A glutamine on a helix of the target, a DUF5049 domain-containing protein from Paenibacillaceae, lay at the heart of this site, where a 94-residue minibinder approached it from several sides.

Target sequence: MSIQISEIVMDGLSAVQTSDDEIDLYDIPTVIRWLEAHSFPEAASWMGCHETAYRDGLIVGFEVEPW

Starting binder: SRKFEVNASLEVREENGRRYLAINIIIPKEKKGKPKLNFQARYYEEELDDVDFDDPEDIMDFLEERAERVRSRRSGSAYFLLLALLAIKIILNQ

This is the structural model for those sequences.
Amino acid sequence: MSIQISEIVMDGLSAVQTSDDEIDLYDIPTVIRWLEAHSFPEAASWMGCHETAYRDGLIVGFEVEPW
Amino acid sequence: SRKFEVNASLEVREENGRRYLAINIIIPKEKKGKPKLNFQARYYEEELDDVDFDDPEDIMDFLEERAERVRSRRSGSAYFLLLALLAIKIILNQ
């Protein structure tokens, strides 16, 4: 069972992971700050409101809404 | 030479008489022990306009159109690059 996210959240998370910065995906405050600094405010907001779901998604995967 | 590493796959699946494109994308870090990002997406055939899942060019065109929609929303989008790479893999596998 996967954690459901929007495309805009997926876009932000993939940007974090493919960046040159060494960011620990489990360090939620650091991920949020990075997202805000790189113009991903929607993903940062989702992270702040869904911390448990985000952590689960790192383990079980994310299902991306097509639209 | 070193290259950007992404694992992406596309498969046509059918469940209960419904066909869908099943897309899986895995974005690993270079260092061991770091978490991977695993993304899944489903695009149901009946919810798409004029995309024939038996025609690889139609599937490729859909992926390119979707990638352009993502790019127009945000320049330099990682998701756009991932969709474009998947479309290229379809062409190369023919």

That glutamine, Gln17, met the binder's Ile27, Lys29, Pro35 and Leu37. The binder's third strand paired with the target's strand at Phe62 and Val64, while its arginines reached acidic target residues, including Glu7, Asp11 and Glu63. All structures and binding changes here were computed, not measured. Each candidate carried one or two swaps in the binder and was compared with the baseline, the best design up to that point.

## Candidate 1: R66K and A78G

Carrying R66K and A78G, the binder was predicted to bind much like the baseline. In the first helix, lysine preserved Arg66's salt bridge to the target's Glu7 but lost its hydrogen bond to the backbone of Pro66. In the second helix, glycine gave up Ala78's contacts with the target's Asp11 and Ser14. These contacts appeared dispensable, and neither swap was kept.

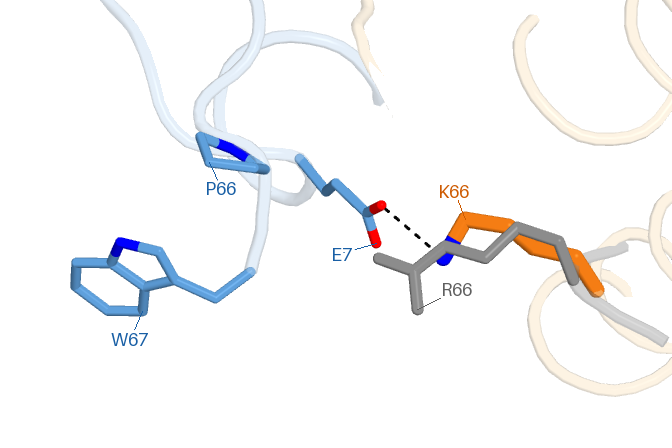
R66K beside the target's Glu7, Pro66 and Trp67, with the old side chain gray, the new one orange and target residues blue. Only one of the repeated predictions is pictured each time, with dashes for its possible hydrogen bonds; only those that persist from model to model count as bonds in the text.

## Candidate 2: Q40F

Introduced into the baseline, Q40F produced a gain in predicted binding. On the third strand, Gln40 had hydrogen-bonded to the target's Ser2. Phenylalanine surrendered that bond, retained the backbone pairing with Phe62 and Val64, and lay against Glu63. The ring may have covered the glutamate's hydrocarbon stem, and aromatic residues generally suit strands. Q40F entered the baseline.

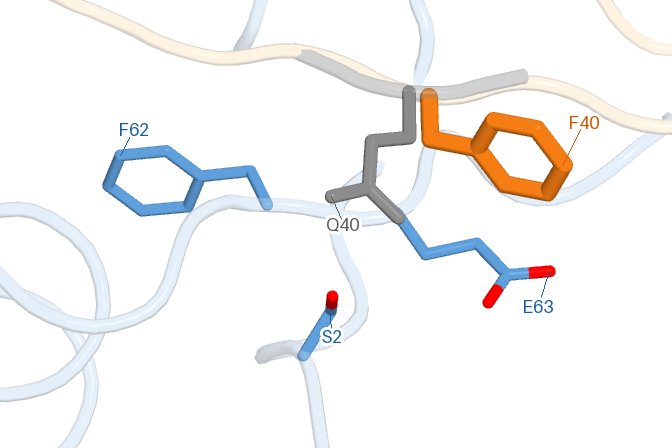
Q40F with the target's Ser2, Phe62 and Glu63.

## Candidate 3: L37I and A41N

Given L37I and A41N, the binder was expected to bind far less readily. Both sat on the third strand, where Leu37 had nestled among the target's Leu13, Gln17 and Leu25, and Ala41 had only grazed Val64. No reliable complex emerged. Isoleucine branches closer to the backbone and may have fitted poorly, but the asparagine could also have been responsible. Both were discarded.

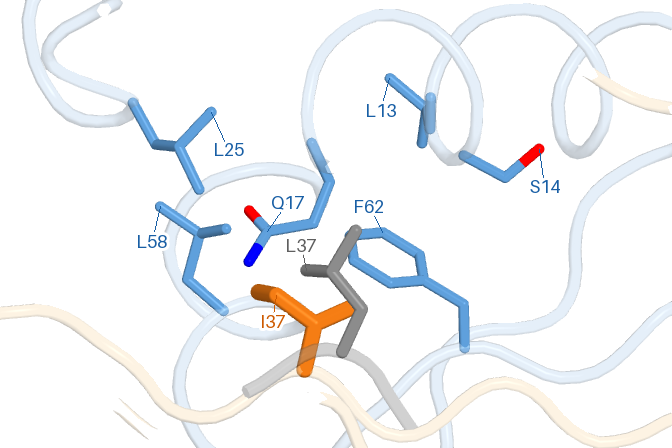
L37I near the target's Leu13, Gln17 and Leu25.

## Candidate 4: Y79F

Y79F pushed predicted binding neither up nor down. Tyr79, in the second helix, had touched the target's Glu7 and Met10, while phenylalanine touched only Met10. The hydroxyl apparently contributed little, and the baseline kept its tyrosine.

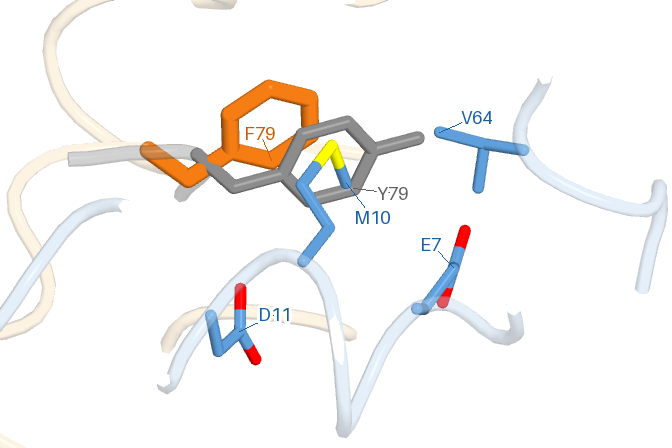
Y79F near the target's Glu7, Met10 and Asp11.

## Candidate 5: G33V and F39Y

With G33V and F39Y, modelled binding came out far weaker, and the binder could not be placed reliably. The loop residue Gly33 had shared a backbone hydrogen bond with the target's Leu25. Phe39, on the third strand, had occupied a hydrophobic patch formed by the target's Ile5, Met10, Phe62 and Val64. Valine could have strained the loop, or tyrosine could have buried an unpartnered hydroxyl. The causes were not separated, and neither swap survived.

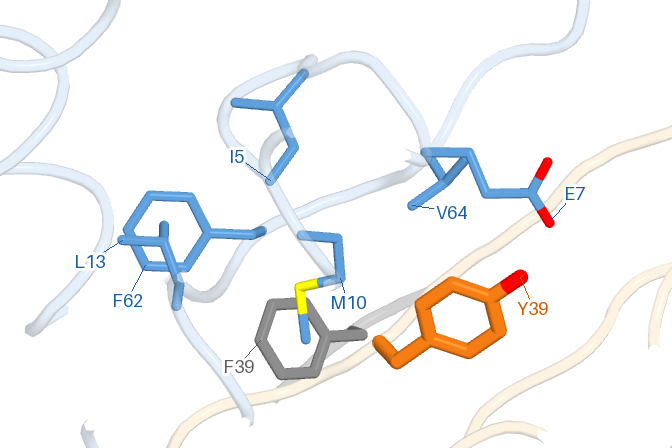
F39Y among the target's Ile5, Met10, Phe62 and Val64.

## Candidate 6: P35F and L37N

Carrying P35F and L37N, the binder was predicted to be far weaker than the baseline. Pro35, in the loop before the third strand, had rested against the target's Leu25 and Tyr26 and made a backbone hydrogen bond to Gln17. The swaps replaced a compact ring with a bulky one and put an amide in Leu37's largely nonpolar seat. Either might explain the lack of a credible complex, and both were dropped.

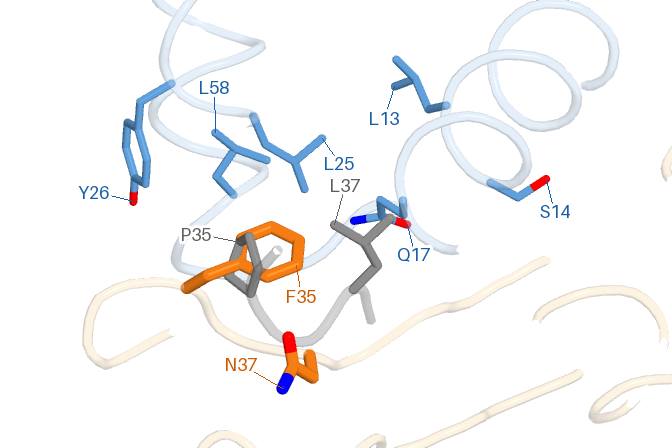
P35F and L37N near the target's Leu13, Gln17, Leu25 and Tyr26.

## Candidate 7: P28S

Introduced into the baseline, P28S raised predicted binding. Pro28, on the second strand, had made a backbone hydrogen bond to the target's Gln17, which serine merely brushed. Its neighbours took over: Ile27 bonded to Gln17 through its own backbone, and Lys29 lay against Gln17 and bonded to the target's backbone there. Removing proline's constraint perhaps let the strand settle, despite some lost loop bonds. P28S was carried forward.

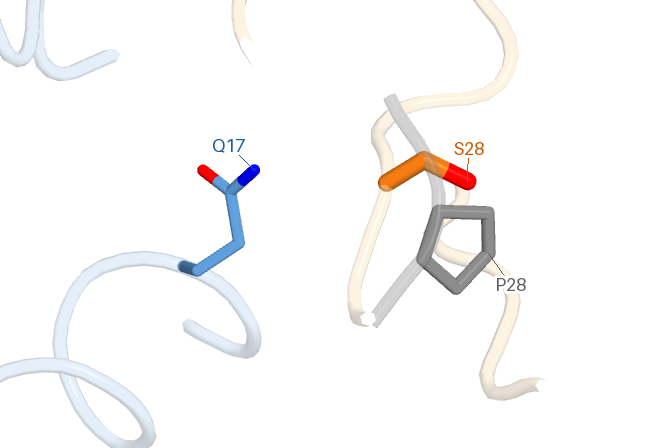
P28S beside the target's Gln17.

## Candidate 8: K36S and L85A

Given K36S and L85A, the binder was expected to bind more readily. Loop position 36 only skimmed the target's Gln17 and Leu58 before and after, and position 85, in the second helix, had no lasting target contact either way. Elsewhere, the binder's Ala41 and Tyr43 gained contacts with the target's Trp67, while Arg66 lost its salt bridge to Glu7. The effect seemed indirect and could not be assigned to either swap. Both joined the baseline.

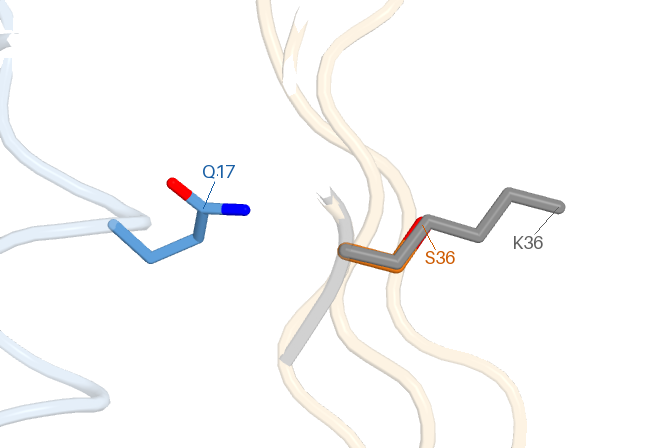
K36S beside the target's Gln17.

## Candidate 9: S75L

S75L left predicted binding essentially where it was. Ser75, in the loop between the helices, had made no consistent target contact. Leucine reached the target's Asp11, but the binder's Ser77 lost its hold on Glu7. A hydrocarbon offers little to a carboxylate, and the swap was not retained.

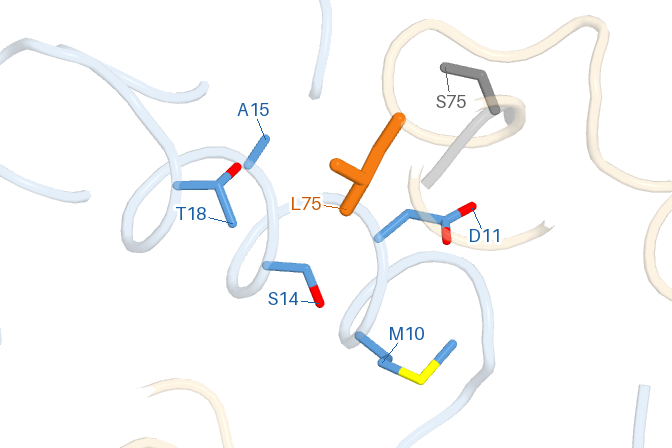
S75L near the target's Met10, Asp11 and Ser14, with the old binder laid onto the new pose.

## Candidate 10: F4L and L37D

With F4L and L37D, predicted binding came out far weaker, with no dependable arrangement of the two proteins. Phe4, on the first strand, had leaned on the target's Thr18. Aspartate at 37 would bring a charge beside the target's Leu13 and Leu25, a plausible penalty, although the loss of Phe4's ring could have contributed. Both were rejected.

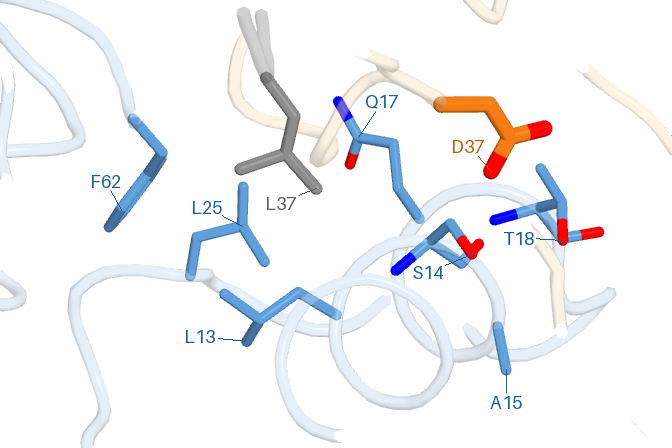
L37D near the target's Leu13, Gln17 and Leu25, with the variant laid onto the earlier design's pose.

## Candidate 11: P35S and L37F

Carrying P35S and L37F, the binder was probably weaker than the baseline, by prediction. Phenylalanine kept Leu37's partners and also reached the target's Tyr54, Leu58 and Phe62. Serine kept the backbone bond to Gln17 but lost Pro35's contacts with Leu25 and Tyr26, and the binder's Lys31 lost its salt bridge to the target's Glu22. The ring's wider reach thus brought no net benefit in this pairing, which was set aside.

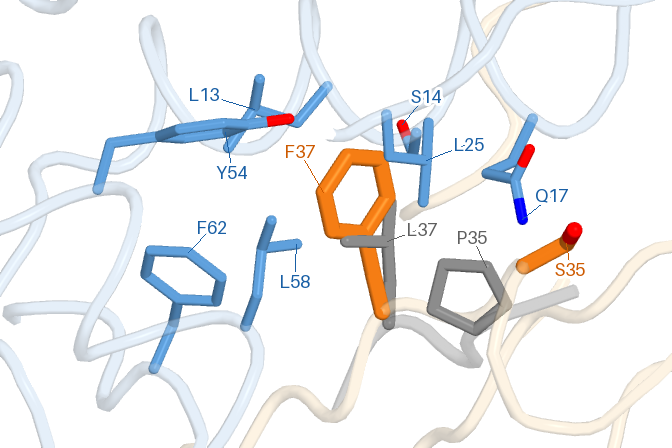
L37F and P35S near the target's Leu13, Leu25, Tyr54, Leu58 and Phe62.

## Candidate 12: R74V

Introduced into the baseline, R74V produced a loss in predicted binding. Arg74, in the loop between the helices, had lain against the target's Asp11, whereas valine only grazed the target's Ser39. Several binder contacts with Trp67 also disappeared. A long, positive side chain probably suited this acidic surface better, and arginine stayed.

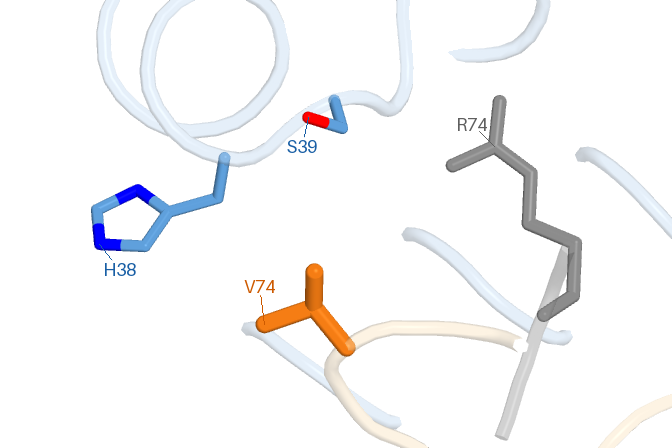
R74V near the target's His38 and Ser39, with the old binder laid onto the new pose.

## Candidate 13: L37H

Given L37H alone, the binder was expected to bind far less readily, and no trustworthy complex formed. This isolated position 37 as sensitive. Histidine's polar, rigid ring presumably matched the target's Leu13 and Leu25 poorly. With every earlier replacement also belonging to a weaker candidate, both shape and hydrophobicity may have mattered. Leu37 remained.

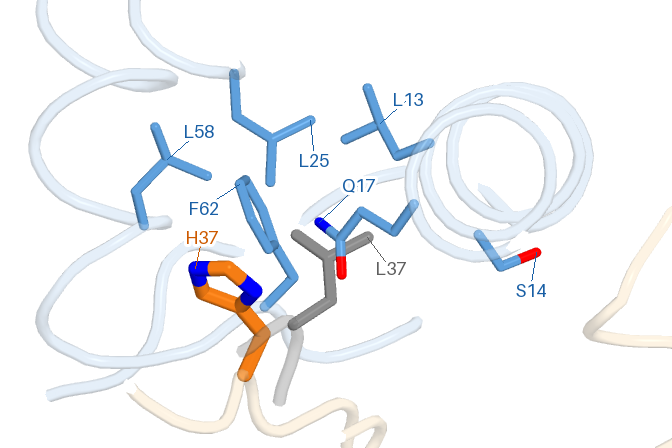
L37H among the target's Leu13, Gln17, Leu25 and Phe62.

## Candidate 14: P35L

P35L pushed predicted binding downward. Leucine preserved the backbone bond to the target's Gln17 and the contact with Tyr26, but lost Leu25, as serine had. Proline's ring likely both shaped the loop and fitted this surface, so it was retained.

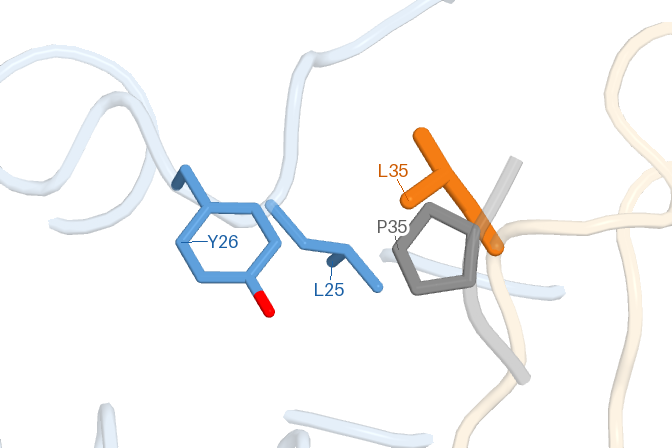
P35L beside the target's Leu25 and Tyr26.

## Candidate 15: S77A

With S77A, modelled binding came out about equal to the baseline. Near the start of the second helix, alanine lost Ser77's side-chain hydrogen bonds to the target's Glu7 and Asp11 but kept the backbone bonds to Asp11 and Trp67. The backbone seemed to matter more than the hydroxyl. The baseline was unchanged.

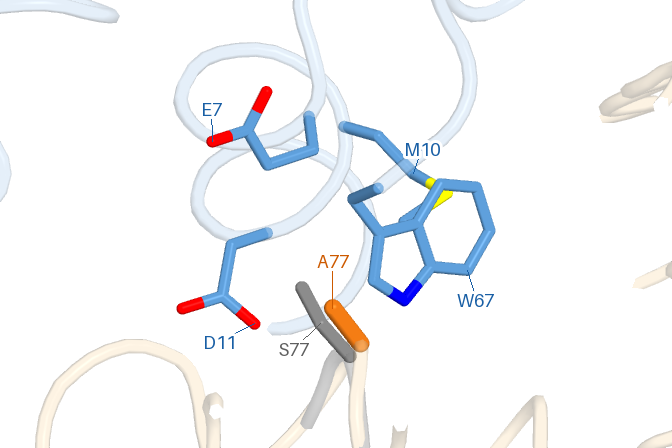
S77A near the target's Glu7, Asp11 and Trp67.

## Candidate 16: G76F and A78H

Carrying G76F and A78H, the binder was predicted to be stronger than the baseline. At the head of the second helix, Gly76 had scarcely reached the target's Asp11, whereas phenylalanine lay across Met10 and Ser14. Position 78 made no persistent target contact before or after, and some binder contacts with Trp67 were lost. Covering the methionine offered a plausible explanation, but neither swap was tested alone. Both were adopted.

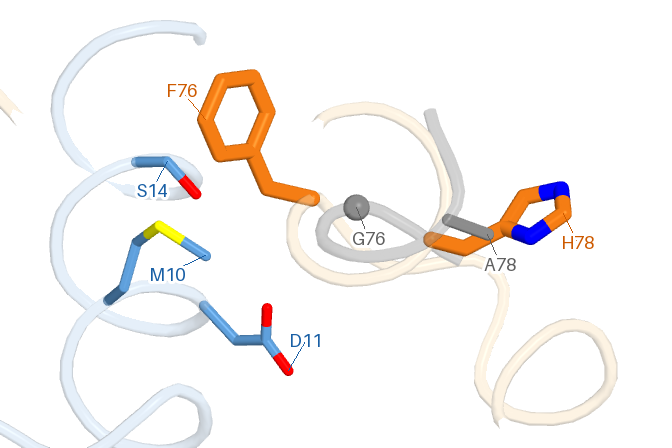
G76F and A78H near the target's Met10, Asp11 and Ser14.

## Candidate 17: Y43F

Introduced into the baseline, Y43F produced no net change in predicted binding. This third-strand ring still rested on the target's Pro66, although its hydrogen bond to the backbone of Trp67 vanished. That bond appeared expendable, and the swap was not adopted.

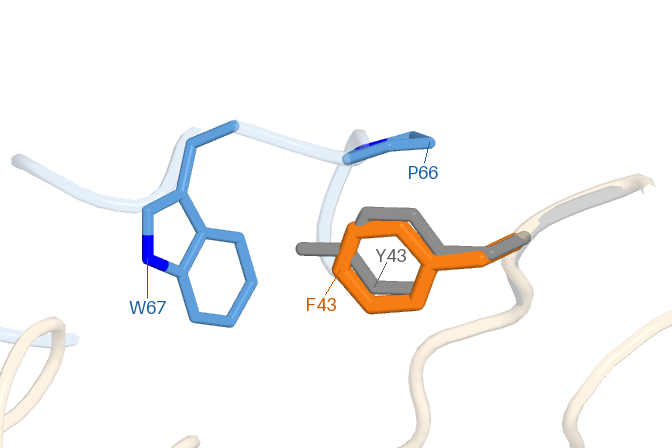
Y43F beside the target's Pro66 and Trp67.

## Candidate 18: L81V

Given L81V, the binder was expected to bind less readily. Leu81, in the second helix, had touched the target's Trp67, and the shorter valine apparently fell short. The binder's Tyr43, Arg66 and Val70 also lost their Trp67 contacts, and new salt bridges to the target's Glu7 and Asp11 did not compensate. Leucine was kept.

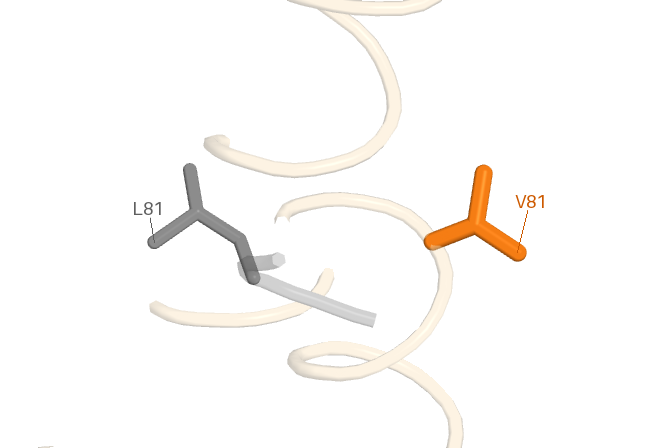
L81V with the old binder laid onto the new pose and no target residue close enough to be drawn.

## What the target asked of a binder

The best design was candidate 16, combining P28S, K36S, Q40F, G76F, A78H and L85A. It was predicted to bind far better than the starting binder, through a confidently modelled interface.

Final binder: SRKFEVNASLEVREENGRRYLAINIIISKEKKGKPSLNFFARYYEEELDDVDFDDPEDIMDFLEERAERVRSRRSFSHYFLLLAALAIKIILNQ

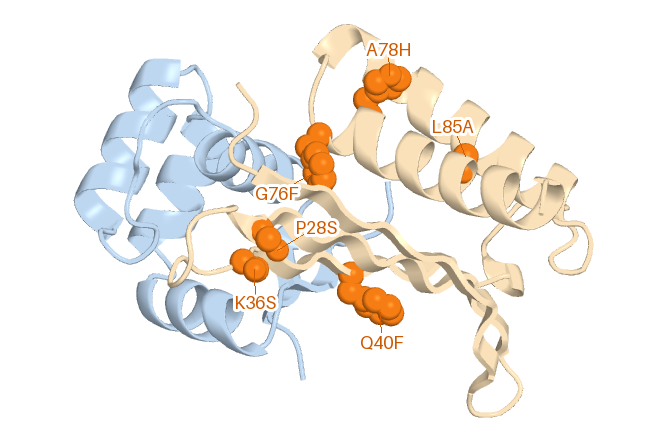
The final complex, with the target pale blue, the binder pale orange and side chains that differ from the start shown as orange spheres.

The predictions favored a paired strand flanked by well-fitted nonpolar side chains. The binder's Asn38 and Phe40 supplied backbone bonds to the target's Phe62 and Val64, with phenylalanine preferred over glutamine at 40. Leu37 sat against the target's Leu13 and Leu25, Pro35 against Leu25 and Tyr26, and Leu81 against Trp67. Phenylalanines at 39 and 76 covered the target's Met10, though neither was tested in isolation. Serine at 28 was favored over proline, with Ile27 and Lys29 engaging the target's Gln17, and arginine was favored over valine at 74, near Asp11.

The hydroxyls at binder positions 43, 77 and 79 each appeared optional. The predictions argued against polar or charged residues at 37, replacing Pro35 and shortening Leu81, and, less certainly, against adding a hydroxyl to Phe39.